# Nanobody variants against a bacterial antibiotic biosynthesis monooxygenase

The nanobody covered a surface of the bacterial antibiotic biosynthesis monooxygenase formed by β-strands, neighbouring helices and loops, where hydrophobic side chains lay among charged and polar ones. All structures and mutational effects described here came from computation, and none was measured in the laboratory.

Target sequence: MTGRRPVLAGLALAMLGGPAFAKEIGRVEELFPTYGLIGKMKAKPGMGPALVKILTAGAGEMPGCMAYLVAHEAKDPDAIWITELWDSKESHAASLKLPSVQEAIAKGRPMIAGFELSVETVPVIDTARN

Starting nanobody sequence: QLQLQESGPGLVKPSETLSLTCTVSGGEFLSENYWLSWIRQPPGKGLEWIGHIDYSGSTYYNPSLKNRVTISVDTSKNQFSLKLSSVTAADTAVYYCARFELGGAGEQSRGQGTLVTVSS

This is the structural model for those sequences.
Amino acid sequence: MTGRRPVLAGLALAMLGGPAFAKEIGRVEELFPTYGLIGKMKAKPGMGPALVKILTAGAGEMPGCMAYLVAHEAKDPDAIWITELWDSKESHAASLKLPSVQEAIAKGRPMIAGFELSVETVPVIDTARN
Amino acid sequence: QLQLQESGPGLVKPSETLSLTCTVSGGEFLSENYWLSWIRQPPGKGLEWIGHIDYSGSTYYNPSLKNRVTISVDTSKNQFSLKLSSVTAADTAVYYCARFELGGAGEQSRGQGTLVTVSS
Repeated sequence: MTGRRPVLAGLALAMLGGPAFAKEIGRVEELFPTYGLIGKMKAKPGMGPALVKILTAGAGEMPGCMAYLVAHEAKDPDAIWITELWDSKESHAASLKLPSVQEAIAKGRPMIAGFELSVETVPVIDTARN
Repeated sequence: QLQLQESGPGLVKPSETLSLTCTVSGGEFLSENYWLSWIRQPPGKGLEWIGHIDYSGSTYYNPSLKNRVTISVDTSKNQFSLKLSSVTAADTAVYYCARFELGGAGEQSRGQGTLVTVSS
């Protein structure tokens, strides 16, 4: 829910008609995520900051990943929230086989106490956020 | 395919011990990338993490439960258990067992849940 009030106004300006207009509308639809995940990971006591560095370093280019957001819970640095958006569930599954992702998993695993939450989501764009 | 199933009494008296077992079938029970967990949802409230146990037997418990929690594993039966001692009405909830697989935000496999009521 970030960015922007007059986003709708910007979108309206992009509707100039003709072939460029059709391409831009098509490209917007092709970039929409269809699969999301929200999870809460607990680091072992005091290891949250180090674990976040490992998780973010392993988030290199992942085909089909449209967002990968890692945050500390505000009052508990060892509680780590991860929000992911993907073009498909299949792209997410394929990412787990990437060498960079596997390296991050191996480095991070000893720092993890567990997971408190993991849910699949269906992303929705809310263009009326004002 | 992986299934997790909670079992145990649905009614527990105050001051007694709540005891549940989770049976894992149709998939791998333990691996260095799995975390076996108990979670609960009190009526009208959000999910509350109870604790985890990993493949090495190391446990991590929610401090708010004041060391009333014991989680254990029986690898010969593909089962893991929850004991929550000295229960009160505040412990009434739907209890879920889950397996989390390491991979980004994690992948959760969760049982259907079982309601445990603490009542005289």

Residues were numbered sequentially along each chain, without an antibody numbering scheme. Every mutation was in the nanobody, and each candidate was built on and compared with the baseline, the best design up to that point.

## 1. p.Glu107Leu

The CDR3 mutation p.Glu107Leu was predicted to boost binding. The glutamate had only grazed target Ser118, whereas leucine made light contact with target Tyr35, Leu37, Ser118 and Glu120. Binder Ala105 also gained a backbone hydrogen bond to target Ser118. A neutral, nonpolar side chain probably suited this mix of hydrophobic and acidic neighbours better than a carboxylate did. The candidate became the baseline.

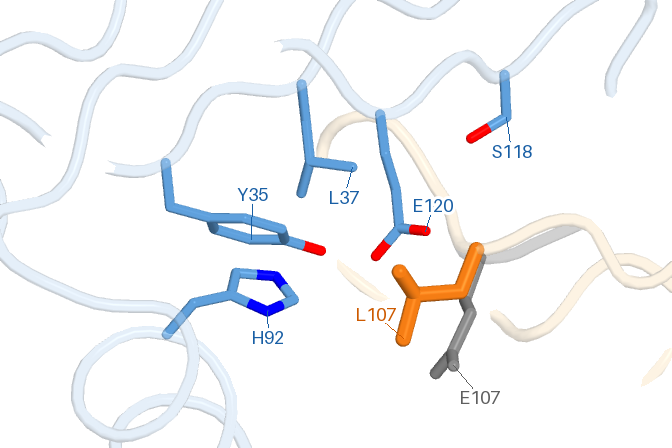
Binder p.Glu107Leu, with the old side chain in gray, the new one in orange, and target Tyr35, Leu37, His92, Ser118 and Glu120 in blue. In every panel, a dashed line is a polar contact in that particular model; the text counts only contacts that most of the models share.

## 2. p.Leu30Ser

Predicted binding was essentially unchanged by p.Leu30Ser in CDR1. Neither residue engaged the target consistently, which may explain why a small polar side chain served about as well as a hydrophobic one. The baseline kept leucine.

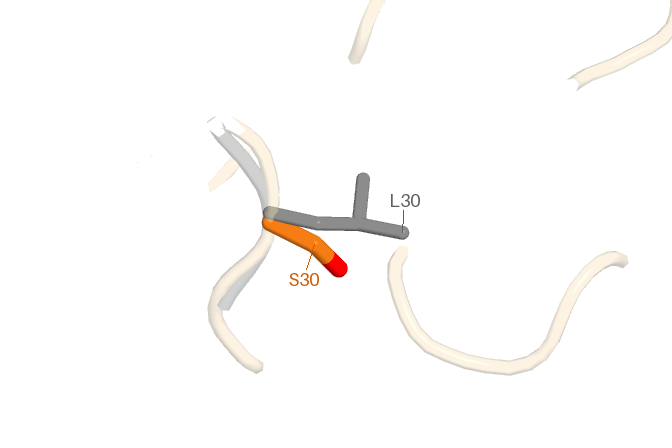
Binder p.Leu30Ser, with no target residue near enough to be drawn.

## 3. p.Gly103Ser and p.Leu107Glu

Together, the CDR3 mutations p.Gly103Ser and p.Leu107Glu were predicted to diminish binding. Binder Gly103 had brushed target Glu84 and Leu96, and serine added a faint contact with target His92. In the framework, binder Trp49 gained contact with target Gly114. The restored Glu107 lay near target Glu120, suggesting charge repulsion. Because this reversed candidate 1, it could account for the decline, leaving the serine's own effect unknown. Neither mutation was kept.

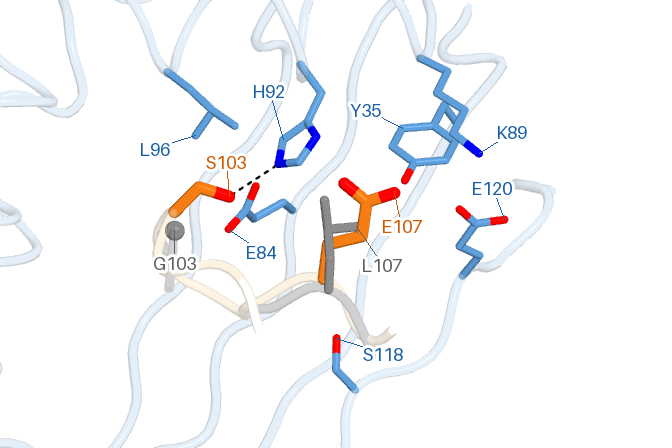
Binder p.Gly103Ser and p.Leu107Glu among target residues including Glu84, His92, Leu96 and Glu120.

## 4. p.Gly106Ser

Introducing p.Gly106Ser into CDR3 was predicted to diminish binding. Glycine had formed a backbone hydrogen bond to target Ser118, and serine exchanged this for marginal contacts with target Leu37, Glu84 and Ser118. The bond may have depended on the close approach or backbone angles that glycine allows. Glycine was retained.

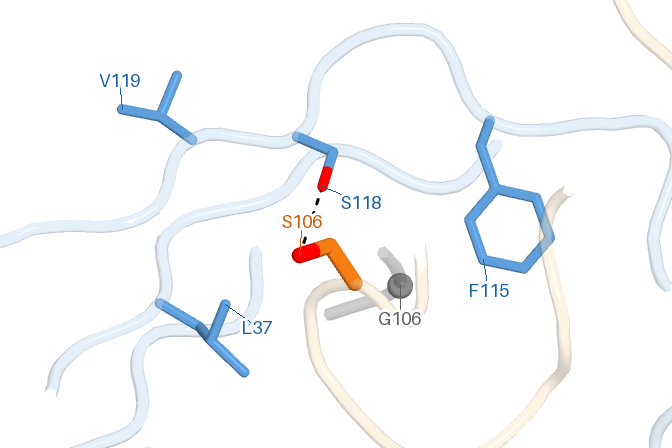
Binder p.Gly106Ser beside target Leu37, Phe115, Ser118 and Val119.

## 5. p.Gly106Phe

At the same position, p.Gly106Phe was predicted to diminish binding severely. The complex could not be modelled reliably, so no contacts could be assigned in place of glycine's bond to target Ser118. Taken with the serine result, this suggested little room for a side chain, particularly a bulky ring. The candidate was set aside.

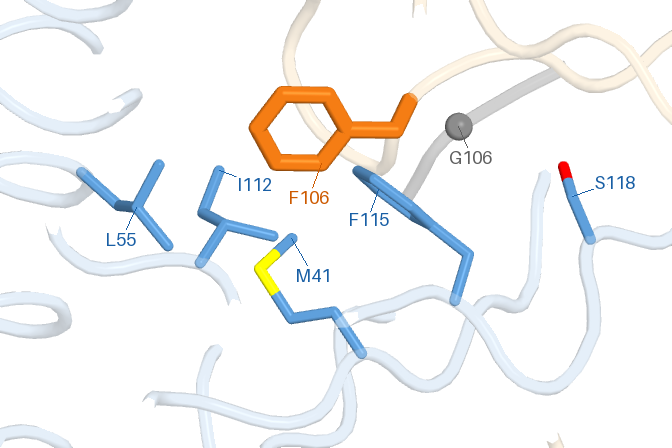
Binder p.Gly106Phe with target Met41, Leu55, Ile112, Phe115 and Ser118.

## 6. p.Glu101Asp

Shortening a CDR3 side chain through p.Glu101Asp was predicted to diminish binding. Glutamate had no persistent partner on the target, and the aspartate variant could not be placed with certainty. The contacts therefore did not explain the cost of this charge-preserving mutation. The baseline was unchanged.

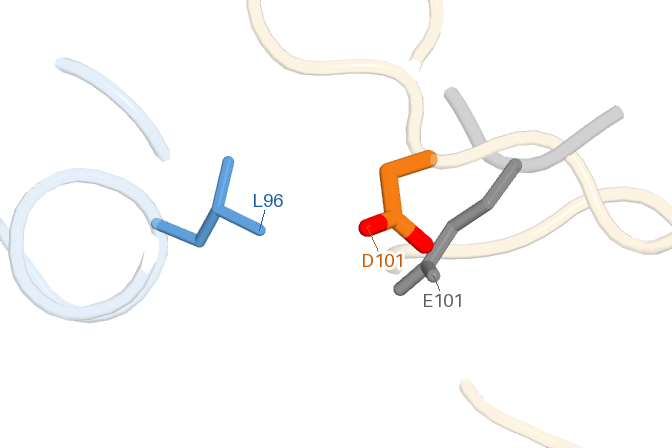
Binder p.Glu101Asp with target Leu96.

## 7. p.Phe100His

In CDR3, p.Phe100His was predicted to boost binding. Phenylalanine had rested against target Phe115 and Ser118, and histidine kept only the Phe115 contact. Along the loop, binder Glu101 gained a hydrogen bond to target His92, and binder Gln108 gained a backbone hydrogen bond to target Ser118 as binder Ala105 lost its own. The smaller, more polar ring may have let the loop settle more favorably. The mutation was carried forward alongside Leu107.

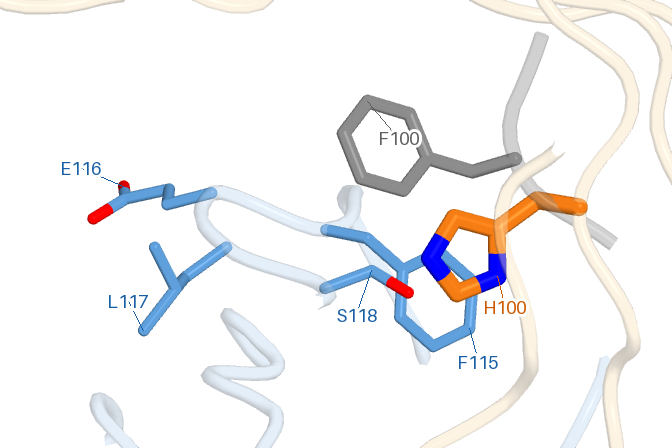
Binder p.Phe100His next to target Phe115, Glu116, Leu117 and Ser118.

## 8. p.Leu107Glu

Made alone on the updated baseline, p.Leu107Glu was predicted to diminish binding. Leucine had sat against target Leu37 and Glu120. Glutamate formed a salt bridge with target Lys89 but also brought its negative charge close to Glu120. The ion pair apparently did not offset the repulsion and lost nonpolar contact, in agreement with candidate 1. Leucine stayed.

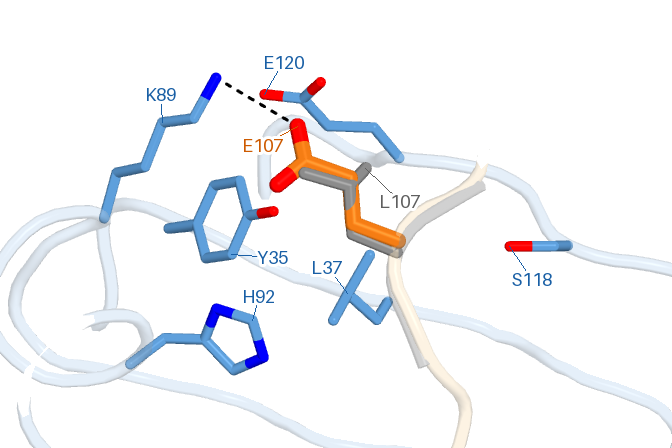
Binder p.Leu107Glu with target Tyr35, Leu37, Lys89, His92, Ser118 and Glu120.

## 9. p.Gly104Ser

The CDR3 mutation p.Gly104Ser was predicted to diminish binding sharply. Glycine had been loosely surrounded by target Met41, Leu55, Tyr68, Ile82, Glu84 and Phe115. Serine pressed against Tyr68 and Glu84 and hydrogen-bonded to the latter. However, binder Glu101 lost its bond to target His92, and binder Leu107 lost its packing with target Leu37. Fitting a hydroxyl into this largely hydrophobic pocket may have displaced the loop, outweighing the local gain. The mutation was discarded.

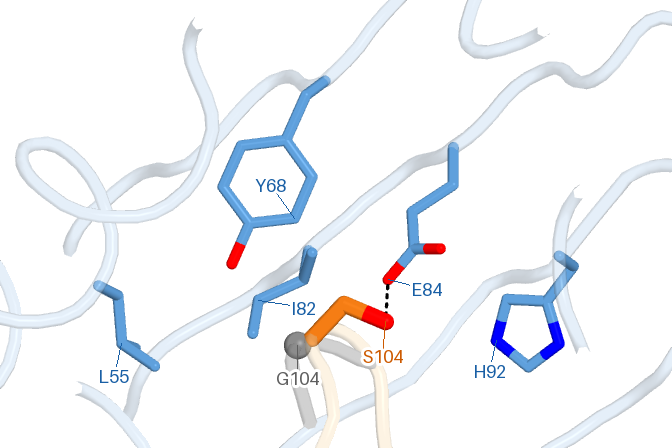
Binder p.Gly104Ser among target Leu55, Tyr68, Ile82, Glu84 and His92.

## 10. p.Trp35Phe

An aromatic exchange in CDR1, p.Trp35Phe, was predicted to boost binding. Tryptophan had covered target Arg109, Ile112, Ala113, Gly114 and Phe115, of which phenylalanine retained Arg109, Ile112 and Phe115. Binder His52 gained contact with target Ala113, while binder Leu107 lost its packing with target Leu37. The smaller ring plausibly preserved the useful hydrophobic contacts while making room for His52. This candidate became the baseline.

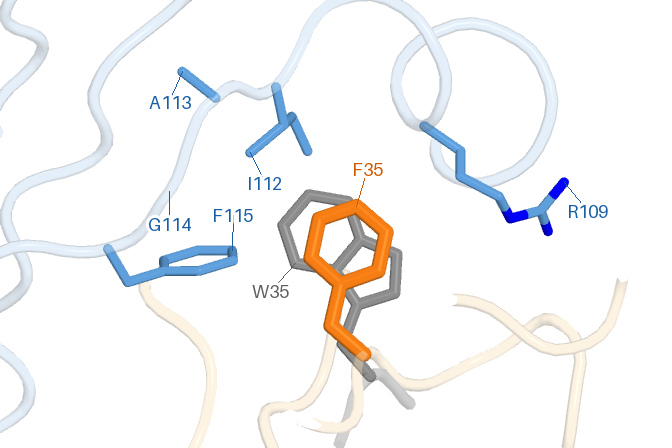
Binder p.Trp35Phe beside target Arg109, Ile112, Ala113, Gly114 and Phe115.

## 11. p.His100Asn and p.Gln108Glu

Combining p.His100Asn and p.Gln108Glu in CDR3 was predicted to boost binding. Asparagine maintained the contact with target Phe115, and glutamate kept the backbone hydrogen bond to target Ser118 without glutamine's additional packing there. Binder Leu107 gained contacts with target Leu37 and His92, whereas binder Phe35 lost its contact with target Phe115 and binder Glu101 its bond to target His92. Better seating of Leu107 may have helped, but neither mutation could be credited separately. Both were carried forward.

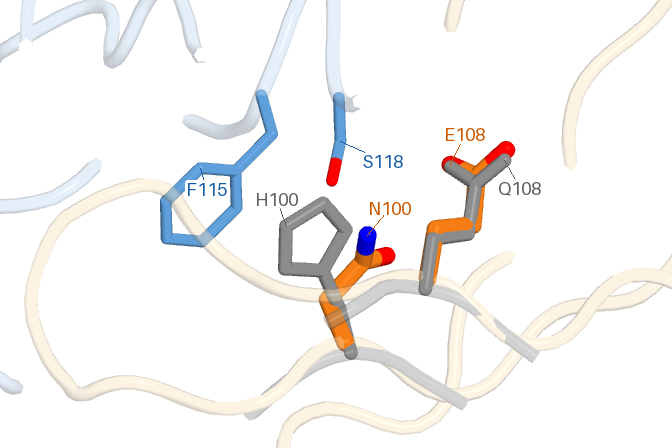
Binder p.His100Asn and p.Gln108Glu with target Phe115 and Ser118.

## 12. p.Tyr60Phe

In CDR2, p.Tyr60Phe left predicted binding about the same. Both rings lay against target Lys44 and Ala113, suggesting that the tyrosine hydroxyl contributed little. The baseline retained tyrosine.

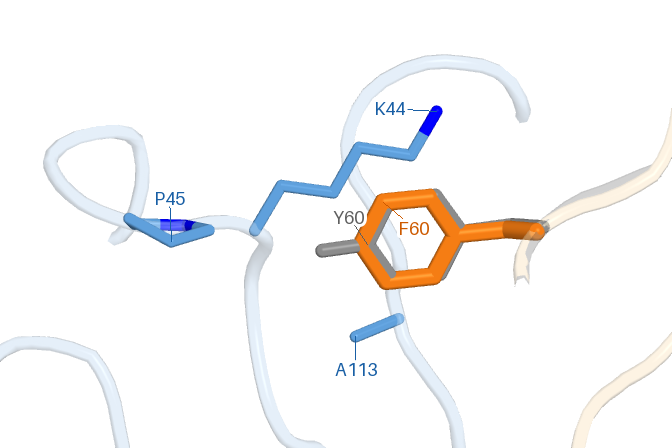
Binder p.Tyr60Phe near target Lys44, Pro45 and Ala113.

## 13. p.Tyr60Ile

Replacing the same ring through p.Tyr60Ile was predicted to diminish binding. Isoleucine only skimmed target Lys44, Ile112 and Ala113. Binder Trp49 and His52 lost their packing with target Ala113, as did binder Ala105 with target Glu84, although binder Ala105 and Leu107 gained backbone hydrogen bonds to target Ser118. Since phenylalanine had been tolerated, the position appeared to need the reach and flat face of an aromatic ring. Isoleucine was not adopted.

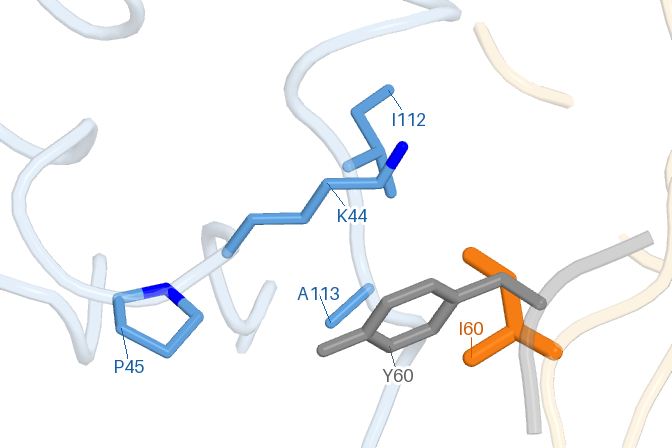
Binder p.Tyr60Ile near target Lys44, Pro45, Ile112 and Ala113.

## 14. p.Leu102Glu

Placing a charge in CDR3 with p.Leu102Glu was predicted to diminish binding greatly. Leucine had nestled against target Ile105, Arg109 and Phe115, and no dependable arrangement emerged for the glutamate variant. Burying a carboxylate in this mostly nonpolar patch was probably costly despite the nearby arginine. Leucine was kept.

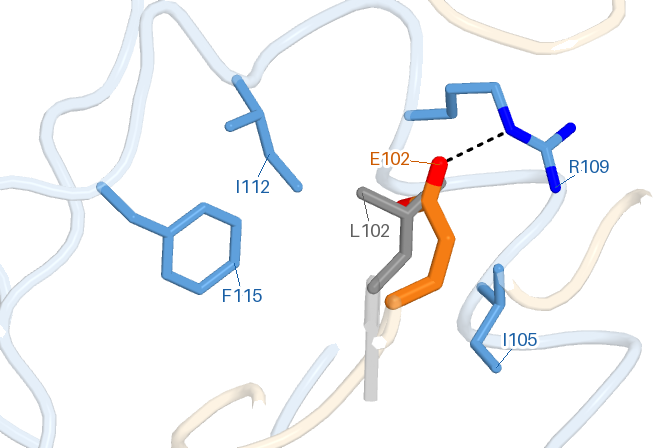
Binder p.Leu102Glu with target Ile105, Arg109, Ile112 and Phe115.

## 15. p.His52Phe

The CDR2 mutation p.His52Phe was predicted to diminish binding. Histidine had both leaned on target Ala113 and hydrogen-bonded to its backbone. Phenylalanine contacted target Ala113 and Gly114 but lacked a ring nitrogen to make that bond. This loss was the likely cause, even though binder Glu101 regained its bond to target His92. Histidine remained.

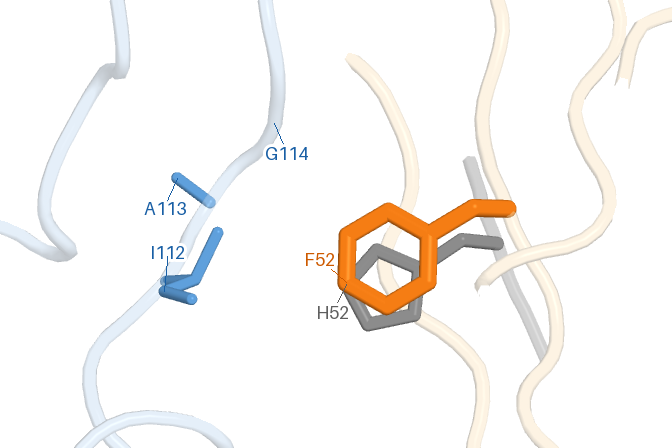
Binder p.His52Phe beside target Ile112, Ala113 and Gly114.

## The resulting design and the target's preferences

Candidate 11 was the best design overall, with predicted binding far better than that of the starting nanobody. It carried p.Trp35Phe, p.Phe100Asn, p.Glu107Leu and p.Gln108Glu.

Final nanobody sequence: QLQLQESGPGLVKPSETLSLTCTVSGGEFLSENYFLSWIRQPPGKGLEWIGHIDYSGSTYYNPSLKNRVTISVDTSKNQFSLKLSSVTAADTAVYYCARNELGGAGLESRGQGTLVTVSS

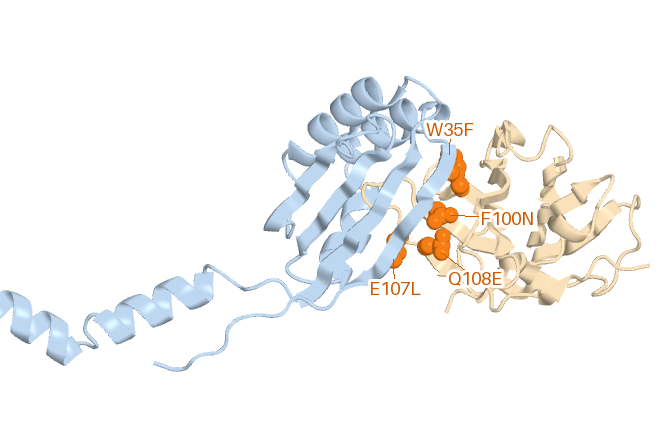
The final complex, with the target in pale blue, the binder in pale orange and the side chains that differ from the start as orange spheres.

The predictions favored an interface carried largely by CDR3, with backbone hydrogen bonds from binder Ala105 to target Glu84 and from binder Gly106 and Glu108 to target Ser118. They favored glycine at binder positions 104 and 106, leucine at 102 against target Ile105, Arg109 and Phe115, and leucine at 107 beside target Leu37 and Glu120. At binder position 100, histidine was preferred to phenylalanine, while asparagine was assessed only together with Glu108.

Outside CDR3, the predictions favored phenylalanine over tryptophan at binder position 35, a hydrogen-bonding histidine at 52, and an aromatic ring at 60 against target Lys44 and Ala113. They disfavored acidic residues at binder positions 102 and 107, shortening of binder Glu101, and side chains even as small as serine in place of binder Gly104 or Gly106.